The starting design is a 119-residue nanobody (VHH) that sits against the helices of its target, a YbgF trimerisation domain-containing protein from Gammaproteobacteria. All structures and effects on binding described here are computed, and none has been tested experimentally.

Target sequence: MASANYTLKYMLAVFILSPLFAAAHSAHDPVKEIHKKDQTIATRQSEFDQLQYSGQKIENLQDQITAMESKILMIRNLMASDYPHIKEKMSKYSFDYIKSVEESLAQLKNTLQQTDTLLNQ

Starting binder sequence: QLQLVESGGGLVQPGGSLRLSCEASGFTISDYIMYWYRQAPGKQRELVAFILTVGLTGYADSVKGRFTISRDNAKNTVYLQMNSLRPEDTAIYYCVTLIREGGERTPYWGKGTPVTVSS

Predicted starting complex, target first:
Amino acid sequence: MASANYTLKYMLAVFILSPLFAAAHSAHDPVKEIHKKDQTIATRQSEFDQLQYSGQKIENLQDQITAMESKILMIRNLMASDYPHIKEKMSKYSFDYIKSVEESLAQLKNTLQQTDTLLNQ
Amino acid sequence: QLQLVESGGGLVQPGGSLRLSCEASGFTISDYIMYWYRQAPGKQRELVAFILTVGLTGYADSVKGRFTISRDNAKNTVYLQMNSLRPEDTAIYYCVTLIREGGERTPYWGKGTPVTVSS
């Protein structure tokens, strides 16, 4: 059985610099809201192996993907808001925007591979 | 009620191009991850491309640089532009999404559109 490899490799620079700008109202503490997405992802991950049916597993994986997408969008909006003072704001928040996006993209790739496996059963 | 209808397949020579369409009804495509899968005779289904709700796209390594997934929300339609086609791209191509129903997600598959690449 050959698995397709996926690549998201163009996405970081193009997606972050895209003119598709979310019109959502900014939260007072955007880093705290980003960390809430990390909590959602971790909770769904801890629950995944306990699920019995493929439809429940797929919904769990979709919930994780949705949270990862939201997190990436929130970081994009934060970087757009912080430009051109991104380095100073990352230091102020103790939060590395680029590393966090790279980690989220890696998680997203893994979760999409899990979804692909279930769709091929 | 819910439907995915693929079109645009056919017979094409190696190096040629085709544009597949997947028209959705009964749901809004921008709210869902949309996938293109293909299945060649005697092979398992293979993920070809996907587009996330936020617009990020991904591709199988076998088609990267040759295929482009896109969507037109006004037409509720997803496209797969296939360029530089090769005989190994011969397959039935399916549009797929995951619809939420009662605490679960159910895959919905289109009927498929056949693509044949041969000299």

Residues are numbered sequentially along each chain, not by an antibody scheme. The binder's CDR2 hydrogen-bonds to target E69 and covers nonpolar target residues including M11, F15, L108 and L112. CDR3 lies along the target helix from G55 to D63, while the framework meets target D116, L119 and the N-terminal segment. Each step applies one or two swaps to the current lead, the best design so far.

Step 1 combines F50Y and E104T. Binder F50, in CDR2, rests against target Y6, L8 and L112, and binder E104, in CDR3, against target G55 and Q56. Predicted affinity following these swaps, with the current lead as reference, is maintained, and the starting design stays in place. Y50 keeps only target L112 and T104 only target G55. Binder L47 and D61 let go of target Y6 and N5, while binder Y35 and Y37 gain packing with target L112 and D116, so losses and gains may roughly cancel.

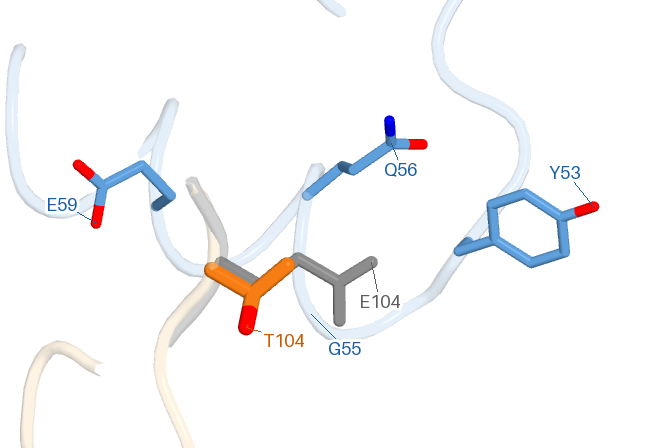
E104T beside target Y53, G55, Q56 and E59, with the old side chain gray, the new one orange and target residues blue. The close-ups each come from a single predicted structure, whose polar contacts are dashed; only those that persist from model to model count as bonds in the text.

Step 2 makes L56D in CDR2, where the leucine lies against target M11 and F15. The swap is predicted to be strongly affinity-reducing and is dropped. The binder can no longer be placed reliably, so its new contacts are unknown. A likely cause is the cost of removing water from a carboxylate among nonpolar side chains.

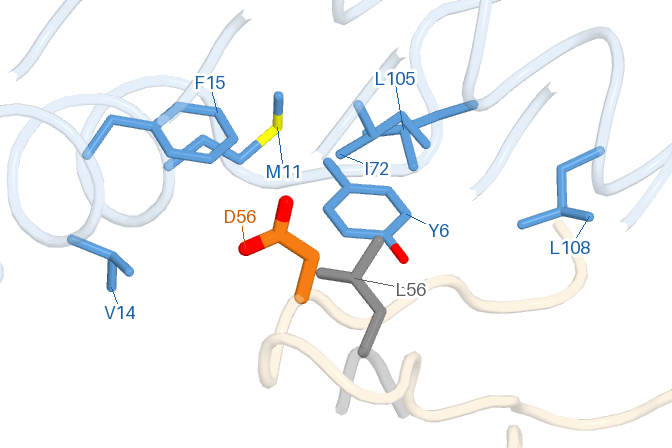
L56D with target residues including M11, F15, I72 and L108.

Step 3 makes L98D in CDR3, replacing a leucine that touches target I58. Compared with the current lead, this produces far looser modeled binding, and it is not kept. No dependable bound arrangement emerges. Aspartate probably suits this site poorly because a neighboring isoleucine offers nothing to offset its charge.

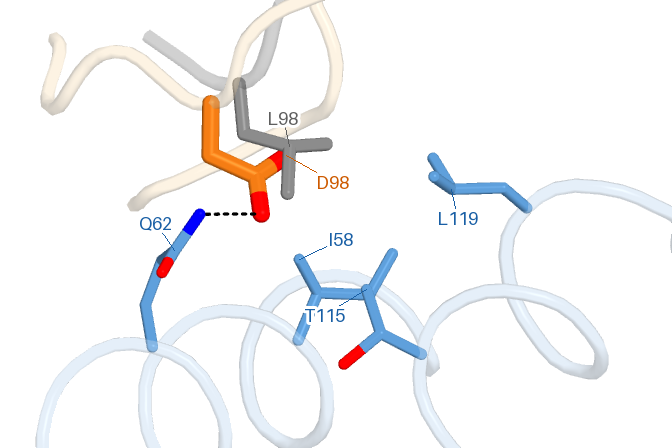
L98D with target I58, Q62, T115 and L119.

Step 4 pairs L56F with R100E. Binder L56 contacts target M11 and F15, and binder R100, in CDR3, forms salt bridges with target E59 and D63. Set against the current lead, the variant's computed binding is judged far worse, and it is discarded. Its position on the target is uncertain. The aromatic ring may crowd its site and the glutamate may repel the acidic helix, but this step cannot separate the two effects.

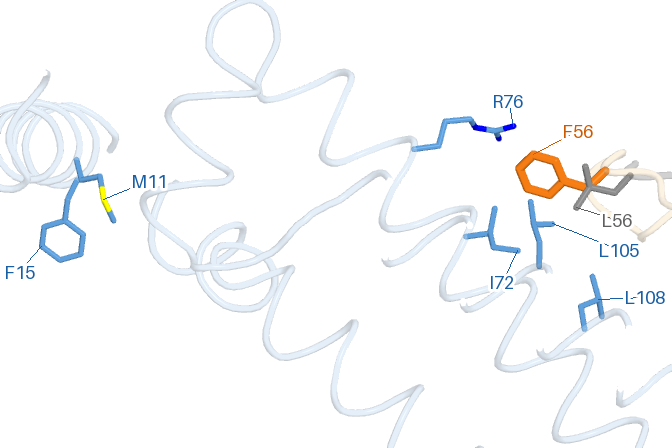
L56F with target residues including M11, F15, I72 and R76.

Step 5 combines L56I, at the same contact with target M11 and F15, and R105K in CDR3. Binder R105 runs along target I58, E59 and Q62 and shares a backbone hydrogen bond with target G55. With these swaps, predicted binding goes down sharply, and neither is retained. There is no trustworthy complex to explain the loss. Both swaps preserve chemical class, so side-chain shape may matter at one position or both.

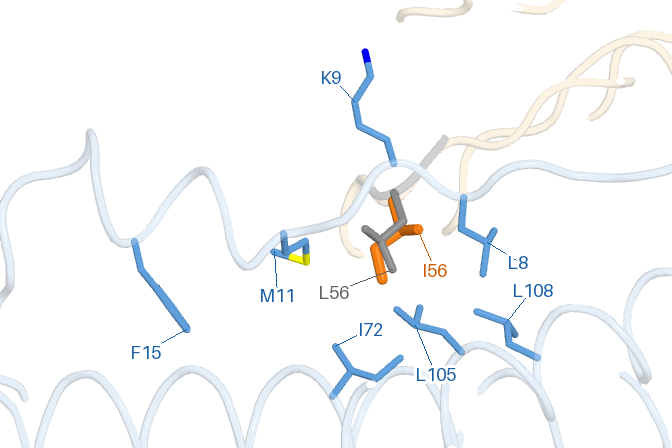
L56I with target residues including L8, M11, F15 and I72.

Step 6 joins L98D and R100E, replacing the leucine beside target I58 and the arginine paired with target E59 and D63. Modeled affinity decreases greatly relative to the current lead, which stands. The variant finds no well-defined placement. L98D is already damaging alone, and a second carboxylate near an acidic surface would not be expected to rescue it.

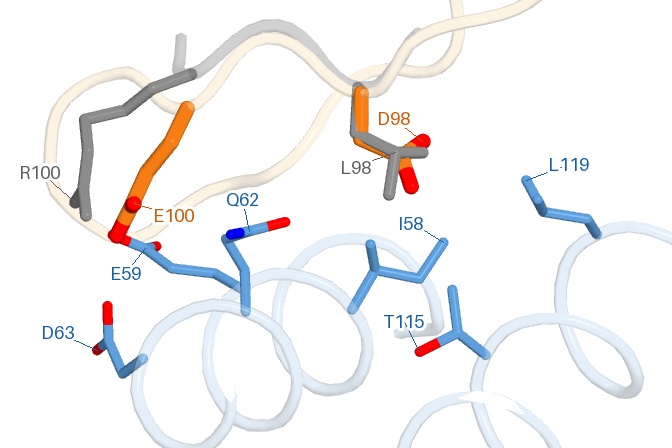
L98D and R100E laid onto the earlier design's pose, with target residues including I58, E59, Q62 and D63.

Step 7 makes G58S in CDR2, where the glycine only grazes target T7 and L8. The prediction classes this swap as strongly affinity-reducing, so glycine stays. The complex becomes poorly defined, and the faint original contacts do not explain why. Glycine may permit a backbone conformation or a close approach that serine cannot.

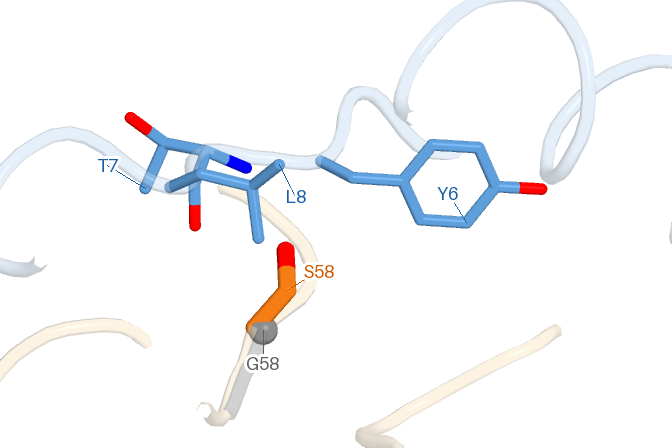
G58S laid onto the earlier design's pose, with target Y6, T7 and L8.

Step 8 makes R100E alone, at the arginine that bridges to target E59 and D63. The swap produces much looser predicted binding than the current lead and is rejected. New contacts cannot be assigned, but repulsion from the two target carboxylates is a plausible cause. This charge reversal could account for step 4 by itself, which leaves the effect of L56F unresolved.

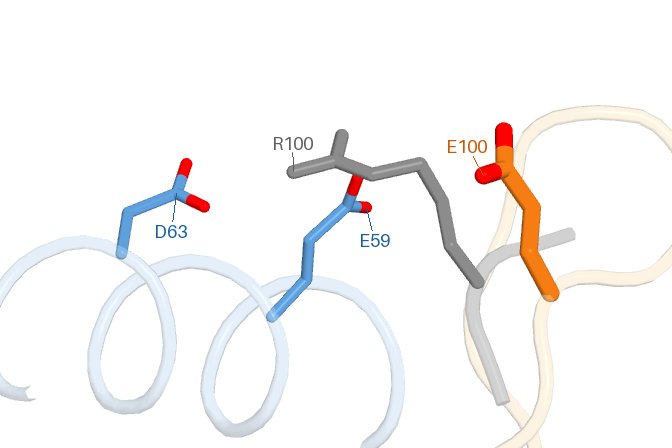
R100E with target E59 and D63.

Step 9 makes Y32N in CDR1, at a tyrosine with no persistent target contact. The variant's computed binding is judged better, and it becomes the current lead. N32 has no lasting target contact either, although binder D61 gains a hydrogen bond to target T7 elsewhere. Local contacts do not explain the gain, which may be an indirect effect of loop conformation.

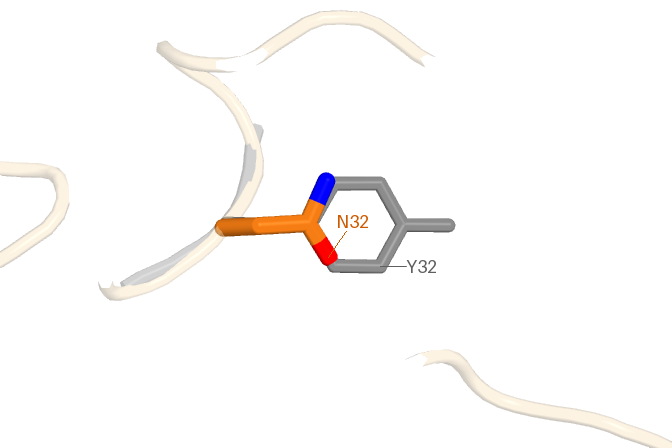
Y32N, with no target residue close enough to be drawn.

Step 10 makes V54L in CDR2. In the current lead, this valine touches target E69 and L73. With the swap, predicted binding goes up, and V54L is carried forward alongside Y32N. L54 keeps both contacts, reaches target S70 and forms a backbone hydrogen bond to target E69, as does the neighboring binder G55. The binder shifts, so that its Y35 hydrogen-bonds to target Q62 and its L52 meets target I65, while some contacts with target Y6, L8 and L112 are lost. The longer side chain appears to seat CDR2 where its backbone amides can better engage the carboxylate of target E69.

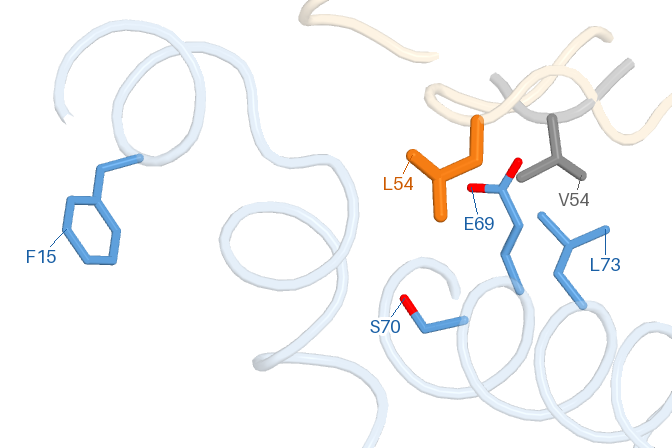
V54L with target F15, E69, S70 and L73.

Step 11 combines T53I and R105L. Binder T53, in CDR2, hydrogen-bonds to target E69 through both backbone and side chain. Binder R105 contacts target G55, I58 and Q62, and now forms a salt bridge with target E59. Expected affinity following these swaps decreases, and the current lead is unchanged. I53 retains only the backbone bond, while L105 touches target E59 and Q62 but loses the salt bridge, the bond to target G55 and the contact with target I58. The binder also moves, breaking the hydrogen bonds from its Y35 to target Q62 and its R45 to target L119. Lost polar interactions are a likely cause, though neither swap is isolated.

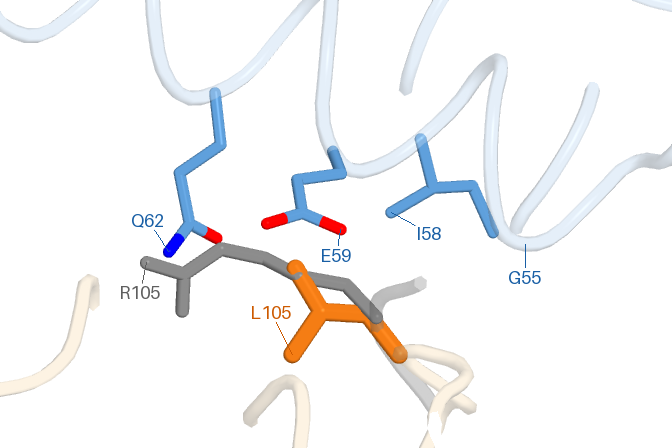
R105L with target G55, I58, E59 and Q62.

Step 12 pairs Y35D in CDR1 with T53K. Binder Y35 hydrogen-bonds to target Q62, and binder T53 to target E69. The pair is predicted to be strongly affinity-reducing and is set aside. The binding geometry is too uncertain to read. Lysine could in principle pair with target E69, but it may be too long to replace threonine's close hydrogen bond, or aspartate may be poorly tolerated in place of the aromatic ring.

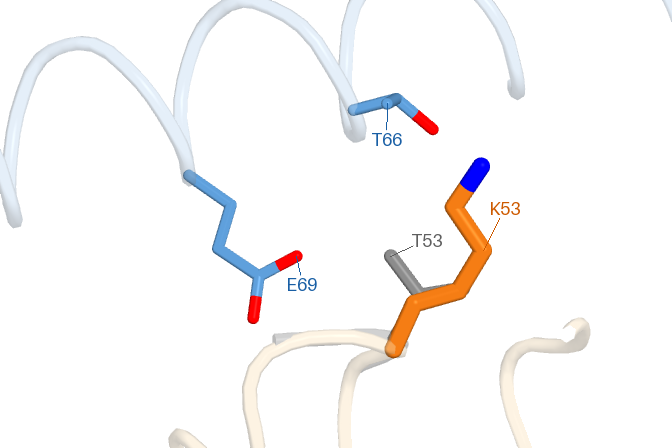
T53K laid onto the earlier design's pose, with target T66 and E69.

Step 13 makes L98A and E104G in CDR3. Binder L98 now lies against target I58, Q62 and L119, and binder E104 against target G55 and Q56. Compared with the current lead, the pair produces tighter modeled binding, and both swaps are adopted. The new residues only skim the target. Binder Y35 trades its bond to target Q62 for packing against target L119, binder P107 reaches target I58, and binder R45 moves its hydrogen bond from the backbone of target L119 to that of N120. Binder R105 loses its salt bridge. Smaller side chains may let neighbors settle closer, and removing a negative charge near target E59 may help, but neither swap can be credited alone. The tolerance of alanine suggests that L98D suffers from its charge more than from lost bulk.

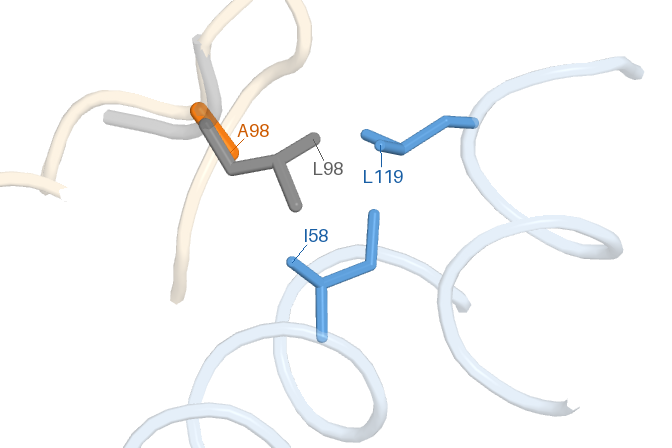
L98A with the old binder laid onto the new pose, beside target I58 and L119.

Step 14 makes R105S, at the arginine that lies along target I58, E59 and Q62 and bonds to the backbone of target G55. Predicted binding stays put, and the current lead keeps arginine. S105 preserves the backbone bond and the contacts with target I58 and E59, and hydrogen-bonds to target Q62. As the binder shifts, its A98 backbone also bonds to Q62, its I33 leaves that residue, and its W109 meets target L119. A positive charge thus seems dispensable here, perhaps because new hydrogen bonds compensate.

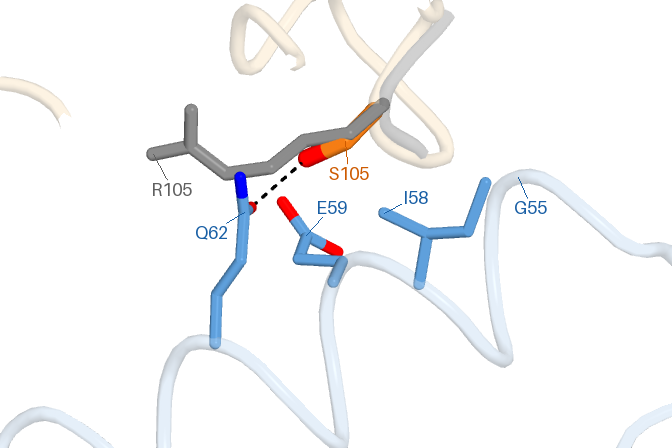
R105S with target G55, I58, E59 and Q62.

Step 15 combines L52I and L54K in CDR2. Binder L52 touches target I65, E69 and L108, and binder L54 touches target E69, S70 and L73. Computed affinity is maintained relative to the current lead, and the swaps are not adopted. I52 adds target T66, while K54 loses target S70 but keeps its other contacts, including the backbone bond to target E69. The aliphatic part of lysine probably stands in for much of the leucine, though opposing effects of the two swaps cannot be excluded.

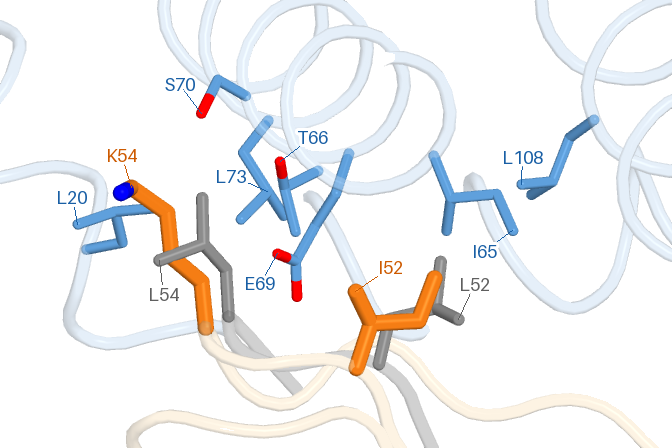
L54K and L52I with target residues including I65, T66, E69, S70, L73 and L108.

Step 16 makes G104Y, at a glycine in only marginal contact with target G55, Q56 and E59. The swap is predicted to be affinity-neutral, and glycine remains. Y104 rests against target G55 and Q56, and binder R105 regains its salt bridge with target E59, with no evident net benefit. Position 104 appears to tolerate very different side-chain sizes.

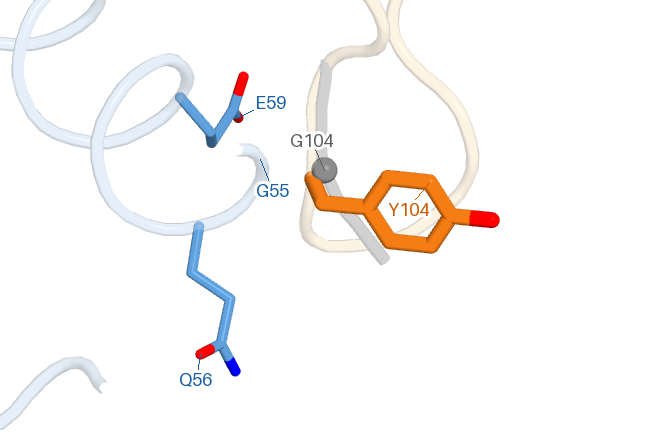
G104Y with target G55, Q56 and E59.

The best design overall is the one from step 13, carrying Y32N, V54L, L98A and E104G. Its predicted binding is far better than that of the starting design, and its interface is modeled with confidence.

Final binder sequence: QLQLVESGGGLVQPGGSLRLSCEASGFTISDNIMYWYRQAPGKQRELVAFILTLGLTGYADSVKGRFTISRDNAKNTVYLQMNSLRPEDTAIYYCVTAIREGGGRTPYWGKGTPVTVSS

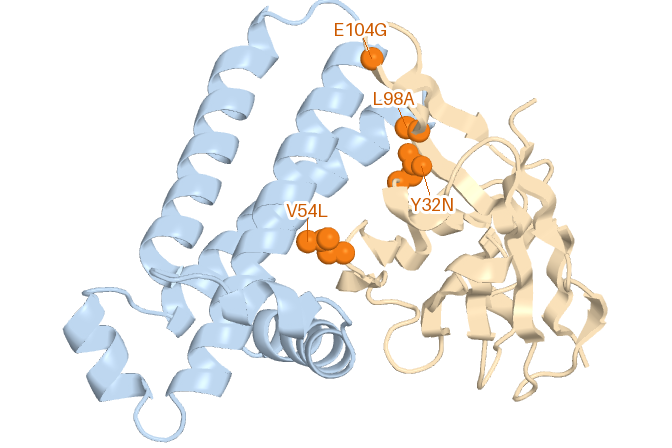
The whole final complex, with the target pale blue, the binder pale orange and side chains that differ from the start shown as orange spheres.

The predictions favor a binder that grips the target's helices, with no steady contact to the N-terminal segment left in the final complex. Target E69 is the polar hub, accepting hydrogen bonds from the hydroxyl of binder T53 and the backbone of binder residues 54 to 56. Around it, binder I33, F50, L52, L54 and L56 supply nonpolar surface for target I65, I72, L73, L108 and L112. Binder position 54 favors the reach of leucine over valine, and L56 and G58 are best left as they are. At the target's C-terminal end, the binder's aromatic Y35, Y37 and W109, together with R45 and P107, hold target D116, L119 and N120.

In CDR3, the predictions favor arginine at 100 facing target E59, an uncharged residue such as alanine at 98, and a residue at 105 that preserves the backbone bond to target G55, as arginine and serine do. Binder position 104 is permissive, and asparagine is preferred to tyrosine at 32 despite making no steady contact. The clearest changes to avoid are acidic side chains at binder positions 56, 98 and 100, and serine at 58. Replacing binder T53 or Y35 also looks unfavorable, although that evidence comes only from paired swaps.